Client: The target is glucose-inhibited division protein B from Actinomycetota: MRPSLGEVLDQLERSRHLGFLGDGPVGDHAAHALELLGAALRVGGGTVLDLGSGGGVPGLLALLEPAWTRVVLVDRSQRRCAFLRSCVAELGVGDLVDVVVGEAEIVARRDELRERADCVVARSFGPAAATVECAAPLVRVGGLVIVSDPPTGRSWPEDGLTALGLSELEHDGHTKLSIFEKTTPTDERFPRRAGVPARKPLWS

The starting nanobody, numbered sequentially, is: QVQLQESGGGLVQAGGSLRLSCAASGSVSSLYVVTWYRQAPGKQREWVATMTFSDIILYASSVEGRFTLSRDNAKNTVYLQMNSLKPEDTAVYYCNLVTRRGEYWGQGTQVTVSS

Here is the predicted structure of the unmutated complex.
Amino acid sequence: MRPSLGEVLDQLERSRHLGFLGDGPVGDHAAHALELLGAALRVGGGTVLDLGSGGGVPGLLALLEPAWTRVVLVDRSQRRCAFLRSCVAELGVGDLVDVVVGEAEIVARRDELRERADCVVARSFGPAAATVECAAPLVRVGGLVIVSDPPTGRSWPEDGLTALGLSELEHDGHTKLSIFEKTTPTDERFPRRAGVPARKPLWS
Amino acid sequence: QVQLQESGGGLVQAGGSLRLSCAASGSVSSLYVVTWYRQAPGKQREWVATMTFSDIILYASSVEGRFTLSRDNAKNTVYLQMNSLKPEDTAVYYCNLVTRRGEYWGQGTQVTVSS
């Protein structure tokens, strides 16, 4: 029913060969994905949405955990989404996975997706403010947004997060993840129209 | 809050072995992912090995066959057994723990492998 780790890693090798993942070993990509998804399990399971899924990281790794009953892979590229659909078919997980092609700002306004996910994860999606502006509207109140950070971390101004309905969760030590709780619904003006969050981020 | 303490580092000759421990204190539930990283002076932090709460284990190719992850859930401790050590394994080793409560890092433990 669910794929093995090896079967998922084989898809990541295909992804790297096609140029949809960075060059490094696929084990490195998988390890980081499992860390993001481990934090995501704080919500207890349900629907995880991978925003800007690209070559399938972290989203395909979610298939290894039965607590995720639905995985949504979002990417703007037709080519990457065609690849993702081929992975889903080859892994035999079509009943668990939706592949959604589209700009994040447009996808986040669809009634069936807005404020529906238990957790939204994003790795290497874009500028920090743009990433959470696009992610916050997709997650339900009480859910989580989890993003990868560079080793030096990022600044997350409280007033910017509050405007999106997010609150940063505290953690110890040197972070490579930022974790946000969705505390209120995201204001209907967000996300702004496609392209604007990246070009004019709400903060630097 | 969860605190992590690495231990077991030290000086060892090439070919030798060390066992690193990563002990978690505080309220740690059963659902976590443990990763060991290492960082040599002037270099980027390098992934070494990861173990998930469902006991899926991944190793970097540079250490596979020589390093072994294990855990003792009763003690909230993860072990990295390092065999056949080489001078290029010299680094500060960091334990990273991702739990339902958040992400945590230890302070690191120095491993030095002399030739």
């Amino acid at each position: 029913m669910r794929p093995s780790l090896g079967e998922v890693l084989d898809q990541l090798e295909r992804s790297r060969h096609l140029g949809f993942l960075g060059d490094g070993p696929v084990g490195d990509h998988a390890a980081h994905a499992l860390e993001l998804l481990g934090a995501a399990l704080r919500v207890g399971g349900g629907t995880v949405l991978d925003l800007g899924s690209g070559g399938g990281v972290p989203g395909l790794l979610a298939l290894l955990e039965p607590a995720w009953t639905r995985v949504v892979l979002v990417d703007r590229s037709q080519r990457r989404c065609a690849f993702l659909r081929s992975c889903v078919a080859e892994l035999g997980v079509g009943d668990l996975v939706d592949v959604v092609v589209g700009e994040a700002e447009i996808v986040a306004r669809r009634d069936e997706l807005r404020e529906r996910a238990d957790c939204v994860v994003a790795r290497s999606f874009g500028p920090a403010a743009a990433t959470v502006e696009c992610a916050a509207p997709l997650v339900r109140v009480g859910g989580l947004v989890i993003v990868s950070d560079p080793p030096t971390g990022r600044s997350w101004p409280e007033d910017g997060l509050t405007a999106l309905g997010l609150s940063e969760l505290e953690h110890d030590g040197h972070t490579k993840l930022s974790i946000f709780e969705k505390t209120t619904p995201t204001d209907e003006r967000f996300p702004r129209r496609a392209g604007v969050p990246a070009r004019k981020p709400l903060w630097s | 809050q969860v605190q992590l303490q690495e231990s077991g580092g030290g000086l060892v000759q090439a070919g030798g072995s060390l066992r690193l421990s990563c002990a978690a204190s505080g309220s740690v539930s059963s659902l976590y992912v443990v990763t060991w990283y290492r960082q040599a002076p002037g270099k980027q932090r390098e992934w070494v090995a990861t173990m998930t709460f469902s006991d899926i284990i991944l190793y970097a190719s540079s250490v596979e066959g020589r390093f072994t992850l294990s855990r003792d859930n009763a003690k909230n401790t993860v072990y990295l057994q390092m065999n056949s050590l080489k001078p290029e394994d010299t680094a500060v080793y960091y334990c990273n723990l991702v739990t339902r409560r958040g992400e945590y890092w230890g302070q690191g433990t120095q491993v030095t492998v002399s030739s």

Consultant: The structures and binding effects discussed here may be plausible, but all are computed rather than measured.

Client: What do Y32L, V98R and E103S do to the nanobody?

Consultant: This candidate ranks far better and becomes the incumbent. In CDR1, L32 packs against target L41, where tyrosine had no steady contact. In CDR3, R98 keeps valine's packing on target G38 and A39 and adds salt bridges to E35 and E170. S103 gives up glutamate's contacts around target K176 for a hydrogen bond to D172. Adding positive charge and removing negative charge probably suits this acidic patch, though no single edit can take the credit.

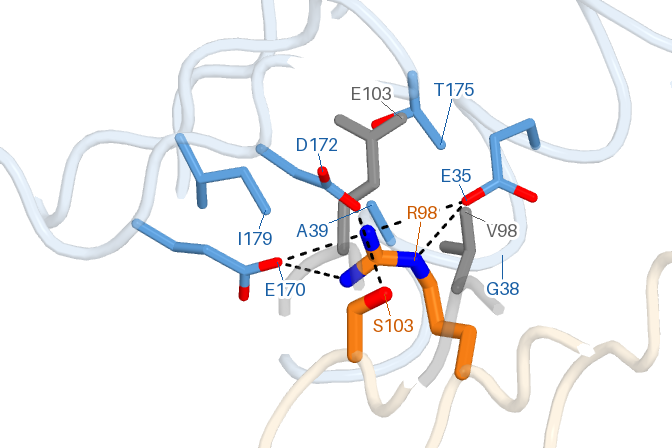
V98R and E103S near target E35, E170 and D172, with old side chains gray, new ones orange and target residues blue. Each close-up shows one of several predicted models, with close polar atoms joined by dashes; the text goes by what most predictions agree on, which may be fewer bonds.

Client: What about L32W, T52P and L58M?

Consultant: The candidate ranks far worse, with no reliable pose. In the incumbent, L32 rests on target L41, while CDR2's T52 and L58 both touch target L34. Tryptophan may be too bulky, or proline may distort the loop, but the cause is unresolved.

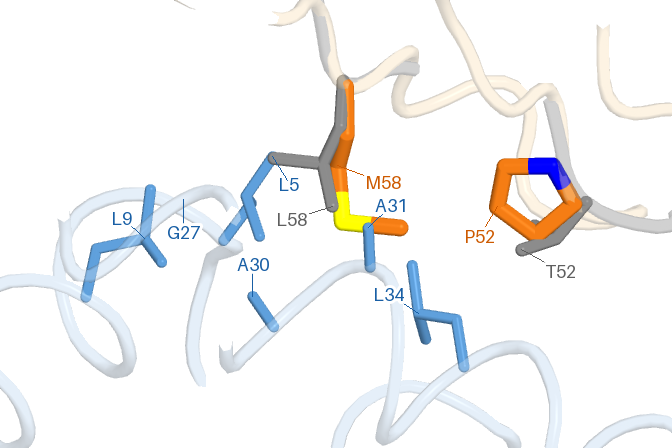
L58M and T52P overlaid on the incumbent's pose, near target L5, A30, A31 and L34.

Client: And L32N with R98L?

Consultant: Predicted binding is sharply reduced, and the placement is uncertain. Asparagine puts a polar group where leucine met target L41, and leucine at 98 cannot form arginine's salt bridges. Either could contribute.

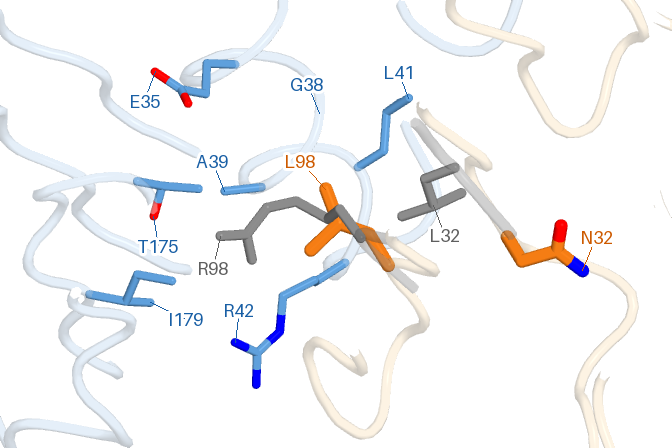
R98L and L32N with target E35, G38, A39 and L41.

Client: How does F53R fare alone?

Consultant: It is expected to enhance affinity and joins the incumbent. At this CDR2 position, the previous incumbent's phenylalanine made no steady contact. Arginine packs against target L41 and E65 and forms a salt bridge with E65, so a long, positive side chain appears to suit this mixed hydrophobic and acidic spot.

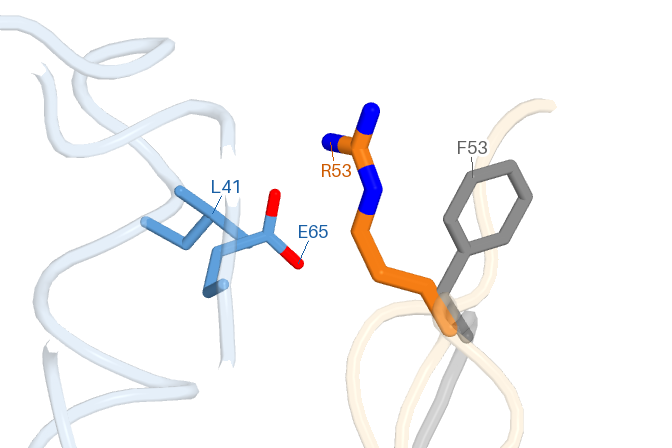
F53R beside target L41 and E65.

Client: Suppose we make R53T, G102P and S103G?

Consultant: That ranks far worse. Short, neutral T53 loses the salt bridge and scarcely reaches target L41 or E65. In CDR3, G103 loses the hydrogen bond to target D172, while P102, like glycine, only grazes the surface. The lost polar contacts may matter, as may altered loop flexibility.

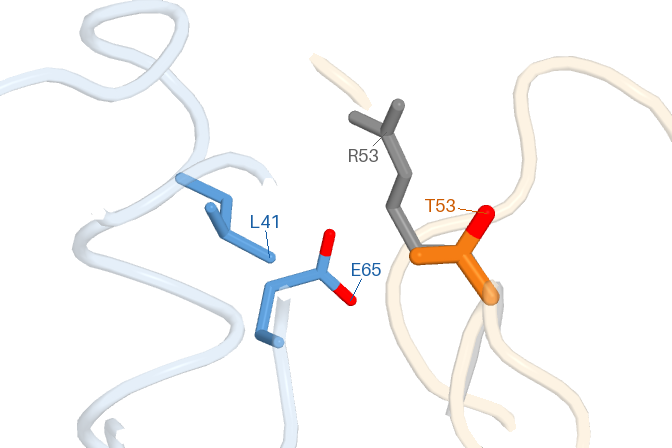
R53T with target L41 and E65.

Client: What happens with T35H, I56V and R101E?

Consultant: Predicted binding is essentially unchanged, so the incumbent stays. Histidine at CDR1 position 35 keeps threonine's hydrogen bond to target E35, and valine in CDR2 packs against target L5 and L64 as isoleucine did. R101 hardly touched the target, which may explain why reversing its charge is tolerated.

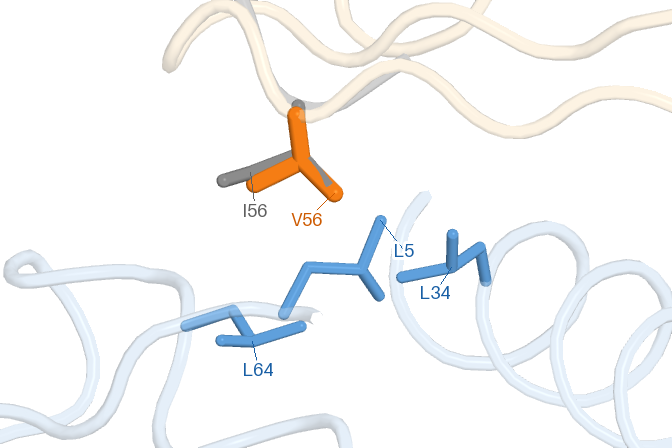
I56V among target L5, L34 and L64.

Client: And L58Y, R101G and G102N?

Consultant: They rank far worse and yield no dependable pose. The incumbent's L58 lies against target L5 and helix residues G27, A30 and A31, where tyrosine might be too large. Positions 101 and 102 had little contact, but editing them could reshape CDR3.

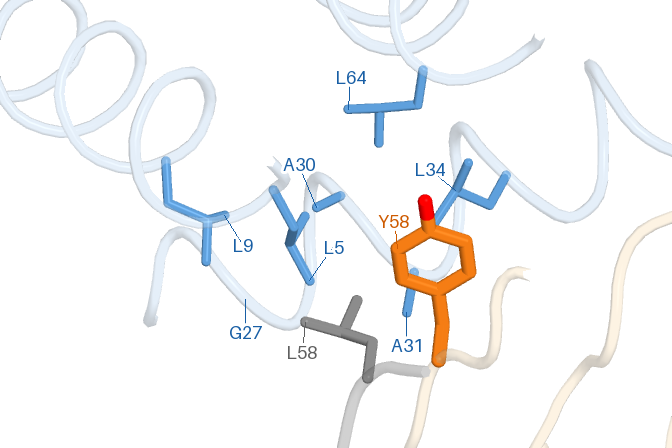
L58Y near target L5, G27, A30 and A31.

Client: What does T50S do?

Consultant: It ranks about level and is not kept. Removing a methyl group from this CDR2 residue ends its packing on target L34. Binder L58 picks up contact with L34, perhaps compensating.

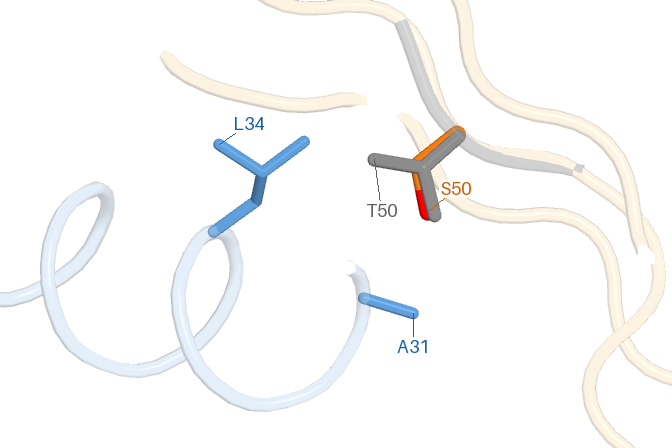
T50S beside target A31 and L34.

Client: How about R100K?

Consultant: Predicted binding barely moves, and arginine stays. Both versions of this CDR3 residue make a backbone hydrogen bond with target R42, which evidently does not require arginine here.

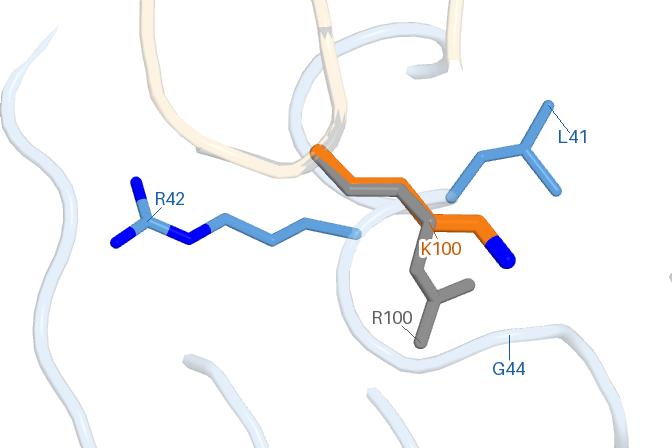
R100K near target L41, R42 and G44.

Client: And L32G?

Consultant: This edit is expected to reduce affinity greatly. Leucine packed against target L41 and R42, whereas glycine holds no steady contact. As a lone edit, it points to the value of that hydrophobic side chain, although glycine may also loosen CDR1.

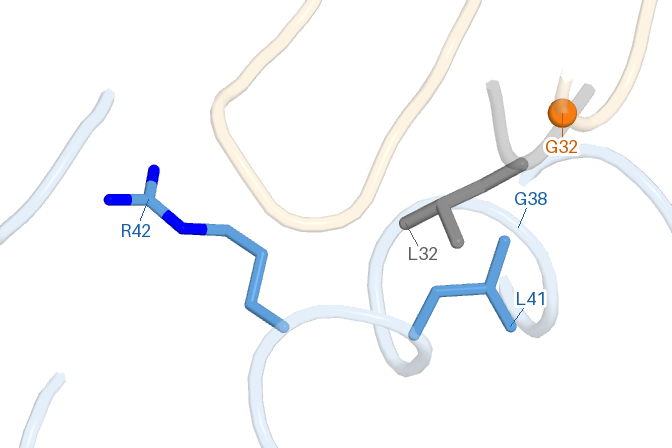
L32G with target G38, L41 and R42.

Client: What comes of I56G, I57F and G102D?

Consultant: The candidate ranks far worse. G56 loses isoleucine's packing on target L5 and L64, and F57 merely brushes L5, as its predecessor did. D102 makes no steady contact, and binder S54 loses its hydrogen bond to target E65. Uncovering the two leucines is a plausible cause, but is not isolated.

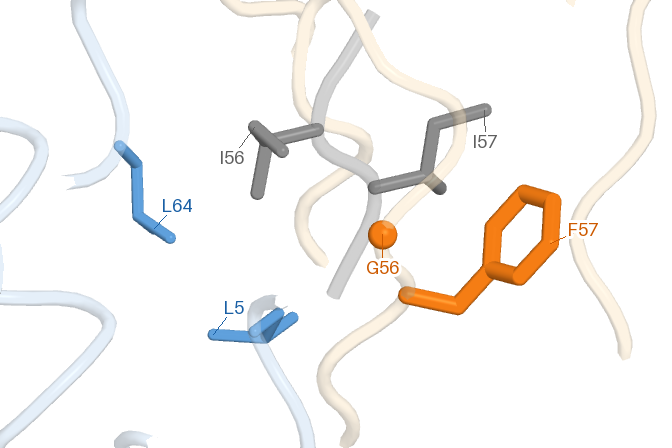
I56G and I57F beside target L5 and L64.

Client: What about V33L with S103L?

Consultant: Predicted binding is improved, making this the new incumbent. In CDR1, L33 packs against target L34 and E35, which valine only grazed. L103 replaces serine's hydrogen bond to target D172 with packing on the same residue. Greater reach may outweigh the lost polar contacts, including R98's salt bridge to D172, though the edits' shares are unknown.

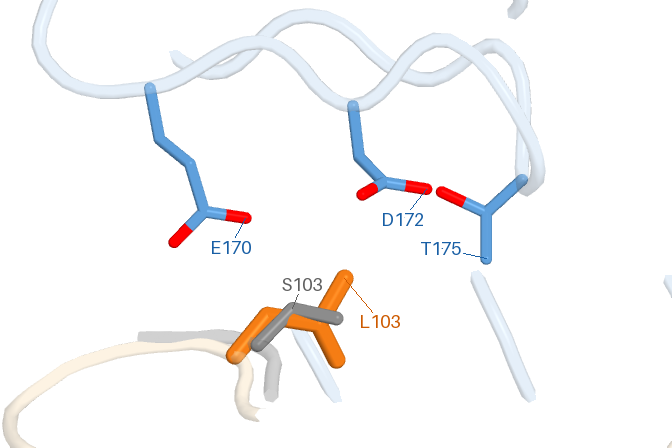
S103L near target E170, D172 and T175.

Client: And T35Y, R53L and R98K?

Consultant: Together they rank worse. Y35 adds packing along target A31, L34 and E35, and hydrogen-bonds to the backbone of A31 and E35. However, L53 loses the salt bridge to target E65, and K98, while still packing on the helix, loses the one to E170. The extra packing apparently does not make up for those losses.

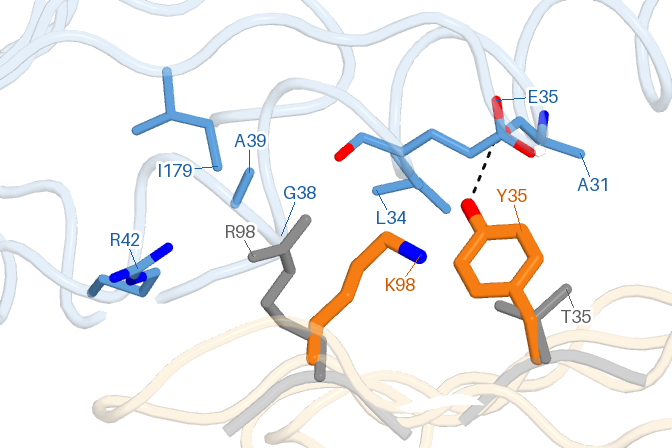
R98K and T35Y along target A31, L34, E35, G38 and A39.

Client: How do L33V, T35R and R100Y compare?

Consultant: They are expected to reduce affinity. R35 forms a salt bridge with target E35, and Y100 keeps the backbone hydrogen bond to R42 while adding packing. But V33 gives up leucine's grip on target L34 and E35, and binder W47, T50 and R53 also lose packing. The new charge pair may come at the expense of overall fit.

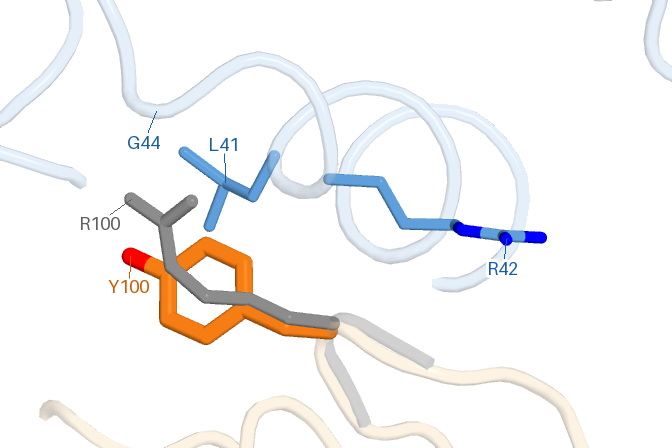
R100Y near target L41, R42 and G44.

Client: What of R53K with T99E?

Consultant: The ranking is about the same, so neither is kept. K53 only brushes target E65, without the salt bridge, and CDR3's E99 grazes target R42 as threonine did. The contacts do not explain why losing the bridge costs so little, though retaining positive charge nearby may suffice.

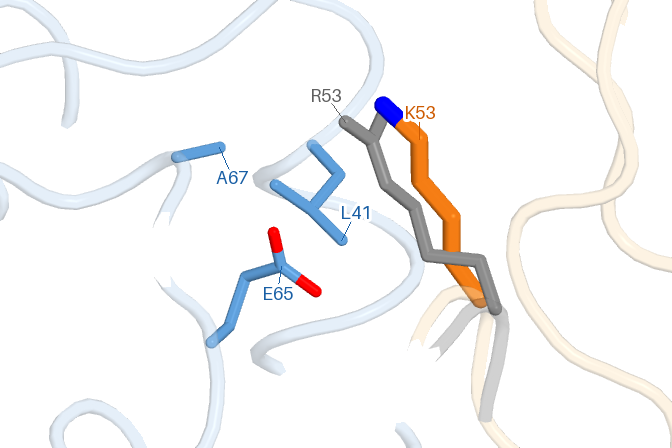
R53K with target L41, E65 and A67.

Client: Which design is best overall?

Consultant: The incumbent carrying Y32L, V33L, F53R, V98R and E103L ranks far better than the start and has a confidently predicted interface: QVQLQESGGGLVQAGGSLRLSCAASGSVSSLLLVTWYRQAPGKQREWVATMTRSDIILYASSVEGRFTLSRDNAKNTVYLQMNSLKPEDTAVYYCNLRTRRGLYWGQGTQVTVSS

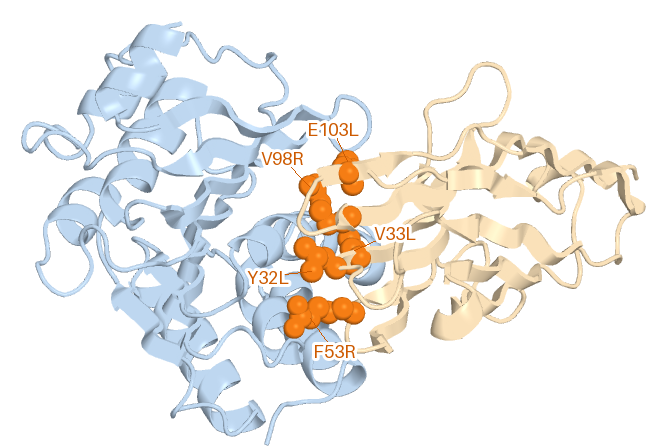
The final complex, with the target pale blue, the binder pale orange and side chains that differ from the start as orange spheres.

Client: So what does this target want from a binder?

Consultant: The predictions favor hydrophobic packing along the target's helices, flanked by positive charge. That means leucine at binder 32 against target L41 and R42, leucine at 33 against L34 and E35, isoleucine or valine at 56 over L5 and L64, and leucine at 58 on G27, A30 and A31. They favor arginine at 98 toward target E170, arginine or perhaps lysine at 53 near E65, and leucine at 103 against D172.

Binder T35 and framework Y37 supply hydrogen bonds to target E35, while framework W47 covers G27 and A31 and W105 meets D172 and H174. Positions 50 and 100 tolerate conservative edits.

The clearest thing to avoid is stripping the side chain from 32. Combined edits also argue, less firmly, against glycine at 56, neutral residues at 53 or 98, and bulky aromatics at 32 or 58.